# Reshaping a nanobody against a plasmid stabilization protein

The surface this nanobody covers is a helix, the loop that follows it and the nearby N-terminal segment of a plasmid stabilization system protein from Terriglobus roseus. It mixes hydrophobic side chains with charged and polar ones.

Target sequence: MAFPIELTRRAERDLAHIAKFVEVQLHQAASDWFVGLTDTILSLRHLPKRGSLVAGKSGRRQLFYGSKPHVYKVIYVVNDTAGKVTILQVRHGARRPIR

Starting nanobody: QVQLVESGGGLVQPGGSLRLSCAASRSLSNRDLVGWYRQAPGKERESVASHIGNLPAAYADSVKGRFTISRDNAKNTVYLQMNSLKPEDTAVYYCTTVRGLFERDSWGQGTQVTVSS

Backbone model:
């Protein structure tokens, strides 16, 4: 079954900040780039458990979008009982941790 | 709301191939998330394949390497190429589309695929 997407207030603010960053800091192709981020979020309506589990964060999953230097993580949970996906935050991807 | 009509189902022997088509009543674009679901008797509906924009298509593990989702936006059509079919692929297959995080998904009526010797 397709999973409805729900965004937390934090995730909404994250997307607003990223949209502003794209508008101000990136050149003409920036709107297409941001659409790819929102496409990534929408894609979680299908096969939402394909995202990797976040180490040390029970039940949280992540998908990555973008390429260096602008890689972002979509952090979310899948609620099988409620049949929905909740986007918790979207943040700039740090370098892959060694630990 | 878009209307979707699936076709191309049928009876096929194990190892065979089928190509499902899904005709949409409106123009499709790269902004549309398209997908295929299936439901076997007595089982819950499961996602099989999906695609949006320039992202890689996503597939259920049970069909990776055998099924390919594609689309022809000029013909408002979504496809599912199913190769190396197995009896466990027997199900009603449904096409879906949605454009936007808060929109309702559109669903077709389904097409039956039966893999049996």
């Amino acid at each position: 079954m397709a999973f409805p997407i729900e965004l937390t207030r934090r995730a909404e603010r994250d997307l607003a900040h990223i949209a502003k960053f794209v508008e101000v800091q990136l050149h003409q192709a920036a709107s297409d780039w941001f659409v790819g981020l929102t496409d990534t979020i929408l894609s979680l309506r299908h096969l939402p458990k394909r995202g990797s589990l976040v180490a040390g964060k029970s039940g949280r999953r992540q998908l990555f979008y973008g390429s260096k230097p602008h890689v972002y993580k979509v952090i979310y949970v899948v609620n099988d009982t409620a049949g929905k996906v909740t986007i918790l935050q979207v943040r700039h991807g740090a370098r892959r941790p060694i630990r | 709301q878009v209307q979707l009509v699936e076709s191309g189902g049928g009876l096929v022997q194990p190892g065979g191939s089928l190509r499902l088509s899904c005709a949409a009543s409106r123009s499709l674009s790269n902004r549309d998330l398209v997908g295929w679901y299936r439901q076997a008797p007595g089982k819950e509906r499961e996602s099989v394949a999906s695609h949006i924009g320039n992202l890689p298509a996503a597939y259920a593990d049970s069909v990776k390497g055998r099924f390919t989702i594609s689309r022809d936006n000029a013909k408002n059509t979504v496809y599912l190429q199913m190769n190396s079919l197995k009896p466990e692929d027997t199900a009603v297959y449904y096409c879906t589309t949605v454009r936007g995080l808060f929109e309702r998904d559109s669903w077709g009526q389904g097409t039956q695929v039966t893999v049996s010797s």

Residues are numbered sequentially along each chain, without an antibody numbering scheme. All structures and changes in binding described here are computed, not measured. Substitutions are always in the binder, and each variant is compared with the parent sequence, the best design up to that point, which stays in place unless a replacement is stated.

## N30S+L55H

N30 in CDR1 grazes target D39, while L55 in CDR2 rests against target D39, T40 and Y65. With these substitutions, the complex is predicted to form about as readily. S30 makes no steady contact and H55 keeps only Y65, suggesting that some of leucine's packing is dispensable.

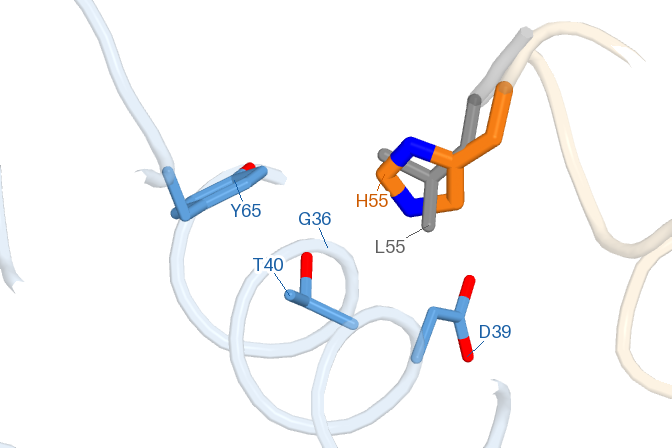
L55H beside target D39, T40 and Y65, with the old side chain gray, the new one orange and target residues blue. Here and below, any dashes link polar atoms that lie close in one sampled model; the text counts only contacts that most of the models share.

## L55K+V98L

L55 lies on target D39, T40 and Y65, and V98 in CDR3 meets target L42 and R45. This pair is predicted to strongly disfavor binding. No reliable bound arrangement emerges, so whether lysine's charge or leucine's extra bulk matters is unresolved.

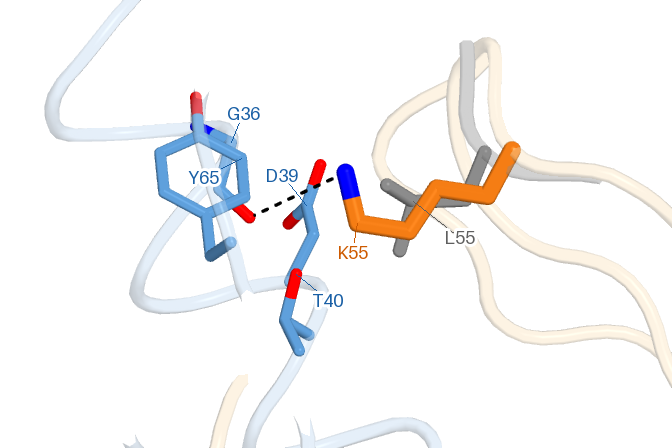
L55K near target D39, T40 and Y65.

## E103P+D105N

In CDR3, E103 brushes target R45 and D105 forms a salt bridge with it. E103P+D105N likely hinders complex formation severely. The model cannot place the binder with confidence. Removing two negative charges beside an arginine is a plausible cause, as is proline's constraint on the loop.

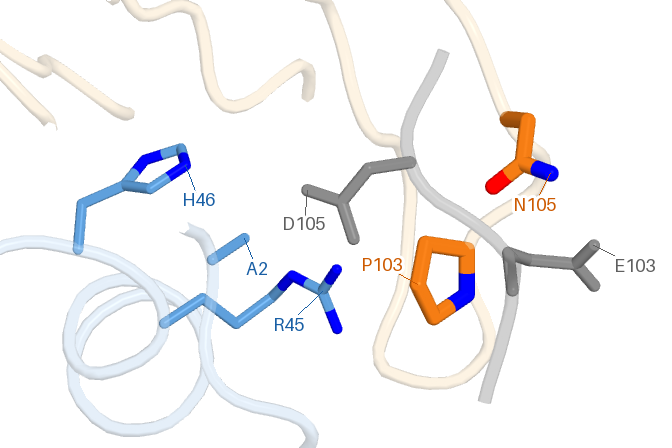
D105N and E103P near target A2, R45 and H46.

## L33F+I52V

L33 in CDR1 nestles among target L42, S43, R45 and H46, and I52 in CDR2 contacts target D39 and L42. Against the parent sequence, this variant loses heavily on predicted affinity. Its placement is uncertain, but phenylalanine may crowd a snug site while valine falls short of the helix.

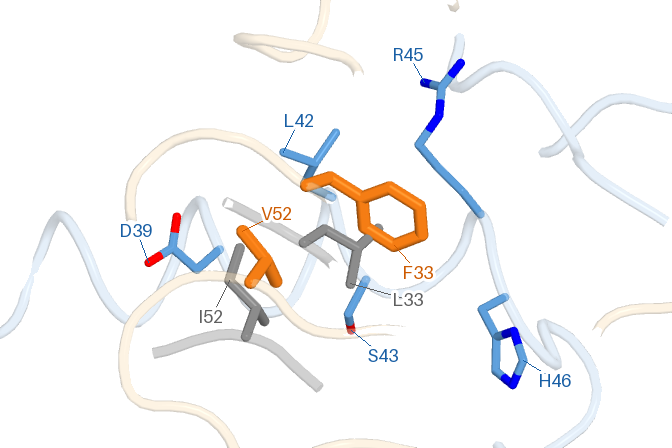
L33F and I52V near target D39, L42, S43, R45 and H46.

## G53A+Y59F

In CDR2, G53 skims target D39 and Y59 skims target L47. After these substitutions, the complex is expected to form less readily. Both contacts stay marginal, but binder L55 loses its packing on target Y65. A shift in CDR2 is possible, though the contacts reveal no clear cause.

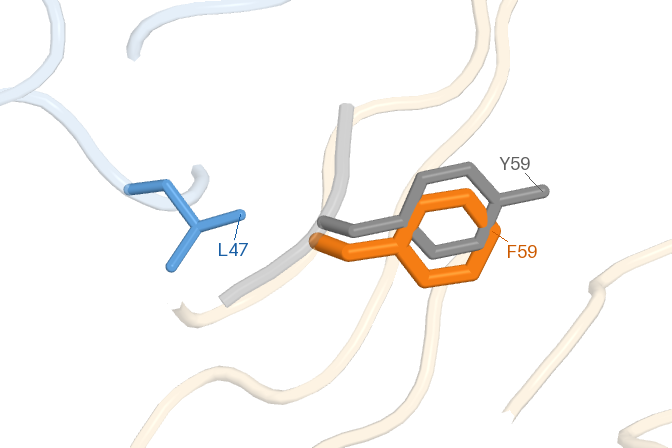
Y59F beside target L47.

## G35D+L101V

G35 in CDR1 lies just within reach of target H46, and L101 in CDR3 sits on the hydrophobic patch of target I5, I41 and L42. The pair is computed to disfavor binding sharply, leaving no dependable model of the complex. Valine may cover the patch poorly, and aspartate may bring charge into a cramped space.

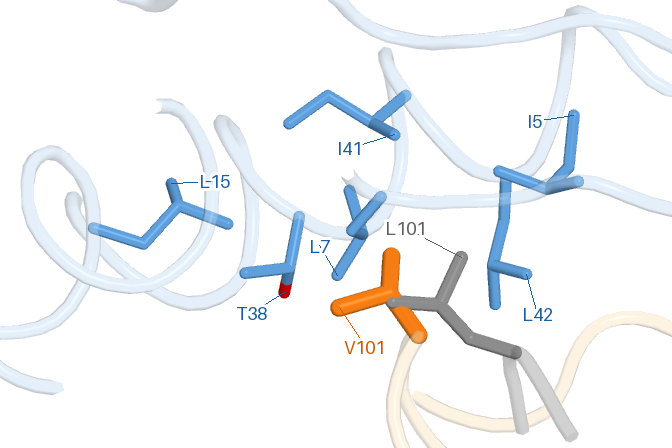
L101V near target I5, L7, I41 and L42.

## R31K+I52M+L55H

R31 in CDR1 leans on target V35 and forms a salt bridge with target D39. I52 contacts target D39 and L42, and L55 contacts target D39, T40 and Y65. The combination likely impairs complex formation greatly, and no convincing binding mode appears. Since H55 was tolerated earlier, suspicion falls on lysine's shorter reach or methionine's different shape.

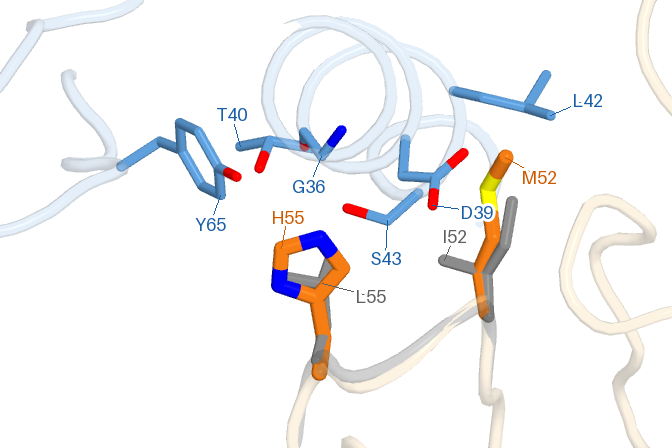
L55H and I52M laid onto the parent pose, near target D39, T40, L42 and Y65.

## G35T+F102W

G35 scarcely meets target H46, and F102 in CDR3 has no steady target contact. This variant falls far behind the parent sequence in predicted affinity. It finds no settled position on the target, and the sparse original contacts do not explain why.

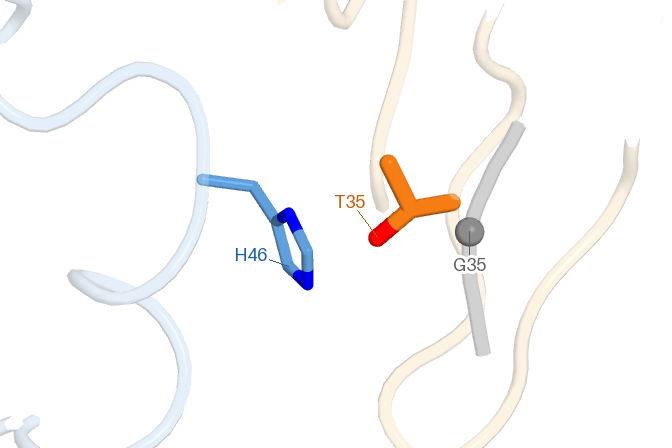
G35T beside target H46.

## Y59K+L101F

Y59 grazes target L47, while L101 covers target I5, I41 and L42. With both replaced, the complex is predicted to form far less readily. The bound geometry is unreliable. Phenylalanine seems a reasonable match for a hydrophobic patch, but its effect cannot be separated from that of the new lysine.

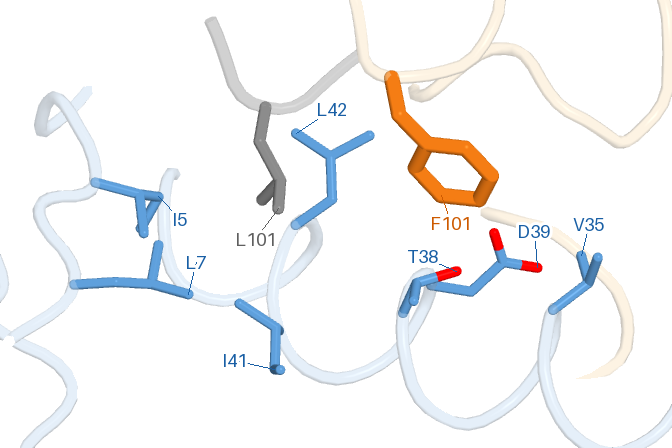
L101F laid onto the parent pose, near target I5, L7, I41 and L42.

## T96R+E103W+D105F

T96 in CDR3 lightly touches target H46, E103 brushes target R45, and D105 pairs with that arginine. These substitutions are predicted to work strongly against binding. No trustworthy complex results, perhaps because they remove two acids and add a positive charge near R45.

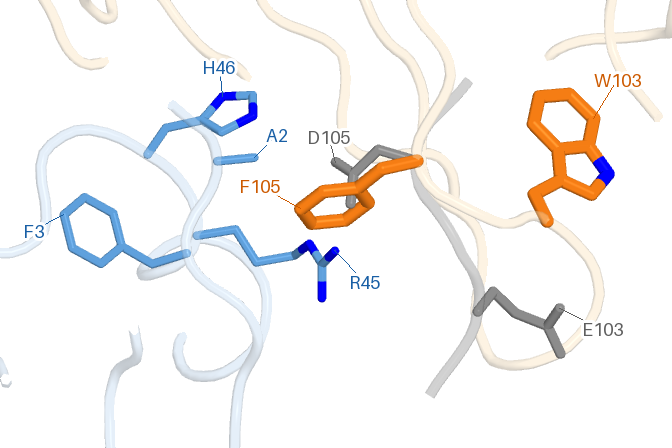
E103W and D105F laid onto the parent pose, near target A2, R45 and H46.

## L55A+D105Q

L55 rests on target D39, T40 and Y65, and D105 makes its salt bridge to target R45. L55A+D105Q likely disfavors complex formation by a wide margin, with the binder's position left undetermined. Alanine offers little surface, and neutral glutamine cannot replace an ionic partner for arginine.

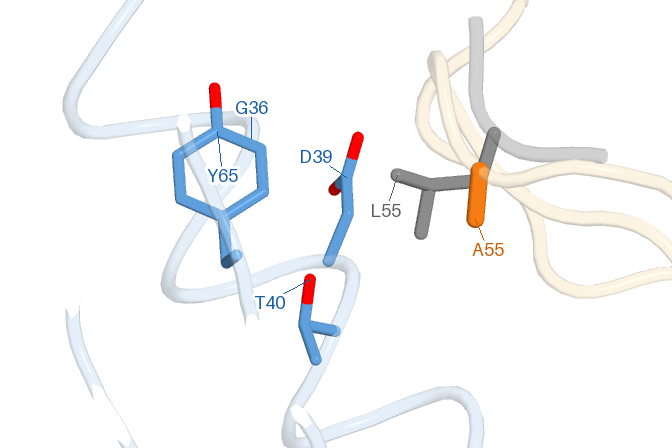
L55A laid onto the parent pose, near target D39, T40 and Y65.

## G100S+L101W+D105E

Within CDR3, G100 skims target L42, L101 lies on target I5, I41 and L42, and D105 pairs with target R45. This variant wins on predicted affinity and becomes the parent sequence.

W101 keeps leucine's contacts, extends to target L7 and forms a backbone-to-backbone hydrogen bond with target I5. The backbone of S100 hydrogen-bonds to target R45, while E105 retains the negative charge but rests on target A2 without the salt bridge. Elsewhere, binder S50 gains a hydrogen bond to target H46, and binder Y37 loses its bond to the target R45 backbone. Fuller coverage of the hydrophobic patch plausibly helps, though no substitution is isolated.

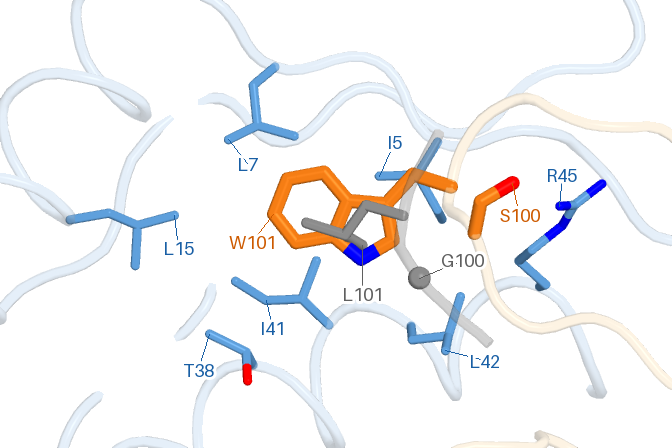
L101W and G100S near target I5, L7, I41, L42 and R45.

## L55N+V98G+W101L

L55 contacts target D39, T40 and Y65, V98 leans on target R45, and W101 spans target I5, L7, I41 and L42. With these changes, the complex is expected to form much less readily. N55 hydrogen-bonds to target T40, but G98 only grazes target L42 and R45. L101 makes a backbone hydrogen bond to target R45, yet gives up L7, I41 and the bond to I5. Thinner CDR3 packing is the likely cost.

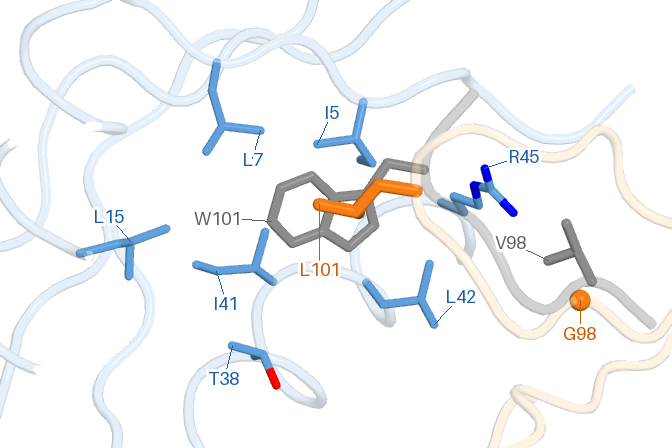
W101L and V98G near target I5, L7, I41, L42 and R45.

## G35S+Y59Q+F102W

All three positions make only glancing contacts: G35 with target H46, Y59 with target L47, and F102 with target P4, I5 and R45. The set is predicted to disfavor binding. Q59 and W102 remain peripheral, while S35 presses against H46, whose hydrogen bond switches from binder S50 to binder Y37. Crowding at this histidine could contribute.

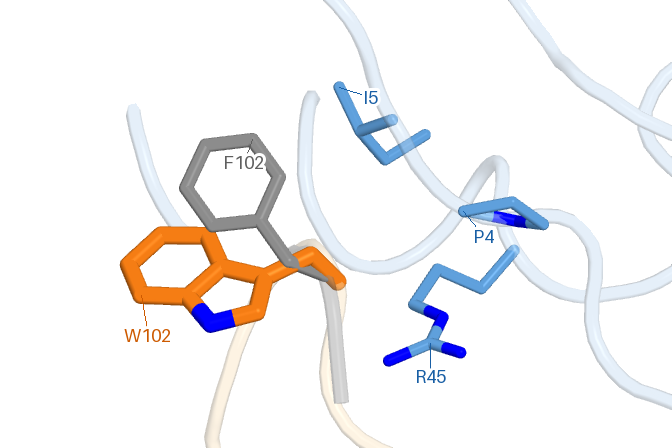
F102W near target P4, I5 and R45.

## V34L+L55N

V34 in CDR1 scarcely reaches target H46, and L55 lies against target D39, T40 and Y65. V34L+L55N likely favors complex formation, and both substitutions enter the parent sequence. L34 remains marginal to the interface, while N55 trades packing for a hydrogen bond to target T40. An amide suits this polar spot, although the same bond did not rescue L55N+V98G+W101L. L34 may act indirectly, through the nanobody's own packing.

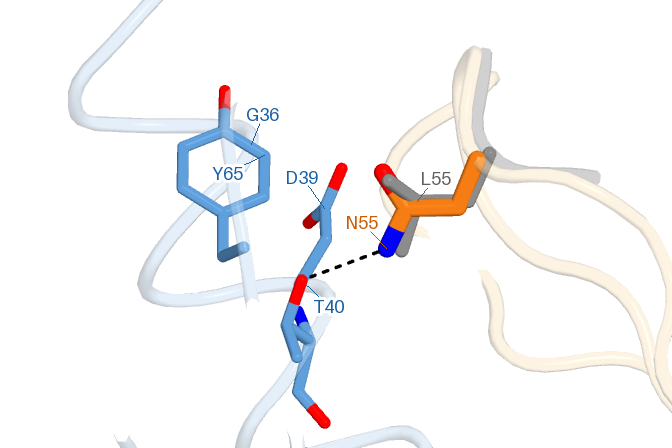
L55N near target D39, T40 and Y65.

## R31K+S50M

R31 forms a salt bridge with target D39, and S50 in CDR2 both touches and hydrogen-bonds to target H46. Against the parent sequence, this variant loses badly on predicted affinity. No credible pose is found. Methionine adds bulk and removes the hydroxyl, and lysine may not reproduce arginine's grip on D39.

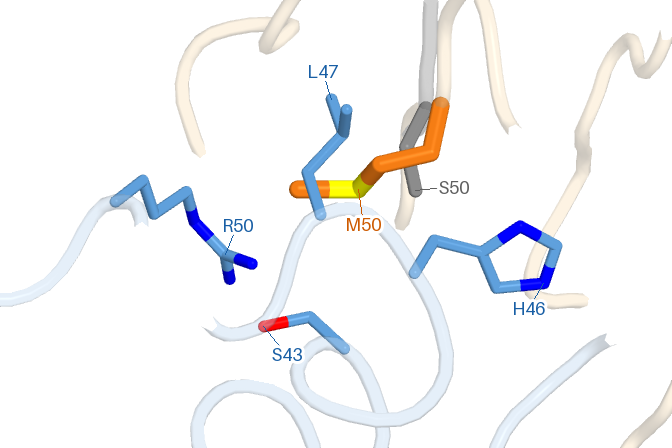
S50M near target S43, H46, L47 and R50.

## L34V+W101L

L34 grazes target H46, while W101 covers target I5, L7, I41 and L42 and makes backbone hydrogen bonds with target I5 and R45. After these reversions, the complex is predicted to form less readily. V34 stays marginal, and L101 keeps only its packing on I5 and L42. Binder V98 and S100 also lose hold of target R45, suggesting that tryptophan helps seat the whole loop.

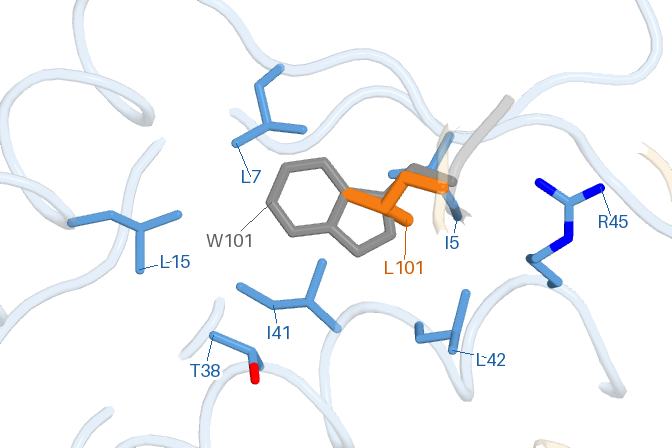
W101L near target I5, L7, I41, L42 and R45.

## L34I+Y59F

L34 and Y59 sit at the fringe, by target H46 and L47 respectively. This pair is computed to disfavor binding. The new side chains touch the target just as lightly, so the contacts offer no explanation. Isoleucine's branching or the missing tyrosine hydroxyl may matter within the nanobody.

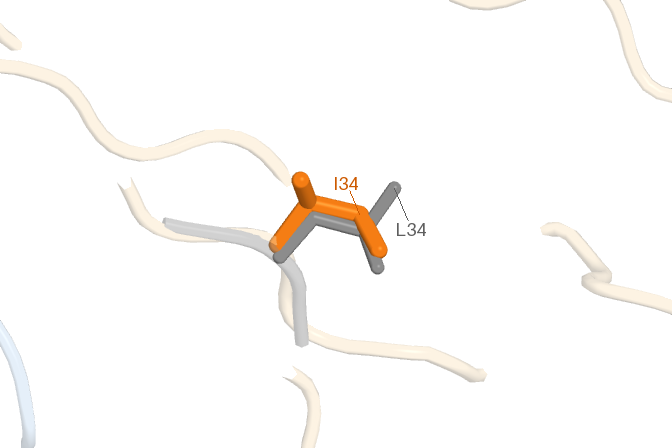
L34I, with no target residue close enough to be drawn.

## R31H+L33H+A58Q

R31 pairs with target D39, L33 sits among target L42, S43, R45 and H46, and A58 in CDR2 touches target R50. The combination likely weakens complex formation greatly. H31 contacts target V35 and D39, with a hydrogen bond replacing the salt bridge, and H33 loses target H46. Q58 adds a hydrogen bond to target R50, and binder V98 and E105 gain packing on target L42 and R45 respectively. However, the backbone hydrogen bonds of binder S100 and W101 disappear, suggesting that the changes also unsettle CDR3.

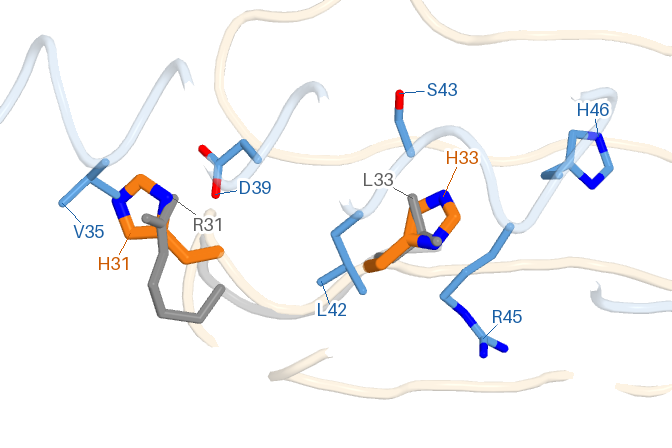
L33H and R31H near target V35, D39, L42, R45 and H46.

## The resulting design and what the target favors

The best design overall carries V34L+L55N+G100S+L101W+D105E. It is predicted to bind far better than the starting nanobody, with moderate confidence in the modelled interface.

Final sequence: QVQLVESGGGLVQPGGSLRLSCAASRSLSNRDLLGWYRQAPGKERESVASHIGNNPAAYADSVKGRFTISRDNAKNTVYLQMNSLKPEDTAVYYCTTVRSWFERESWGQGTQVTVSS

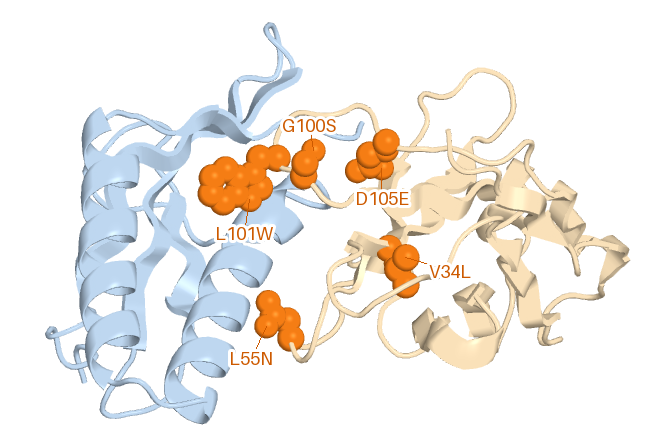
The final complex, with the target pale blue, the binder pale orange and side chains that differ from the start shown as orange spheres.

The predictions favor tryptophan at binder position 101, covering target I5, L7, I41 and L42 while its backbone bonds to I5. Around target R45, they favor V98 for packing, backbone hydrogen bonds from S100, W101 and E103, and an acid at 105. In the final model, E105 forms a salt bridge with R45 and a hydrogen bond to target H46.

Along the target helix and the following loop, the favored binder residues are R31 to pair with target D39, aliphatic L33 and I52 against target L42, and small polar S50 and N55 to bond with target H46 and T40. Binder Y37, S47 and A58 complete the rim.

The predictions argue against neutralizing position 105, shrinking W101, replacing R31 or L33, or adding bulk at 35 and 50 near target H46. Every variant that changes Y59 also fares worse, despite its faint target contact. Because substitutions always come in groups, these preferences are inferences from combinations.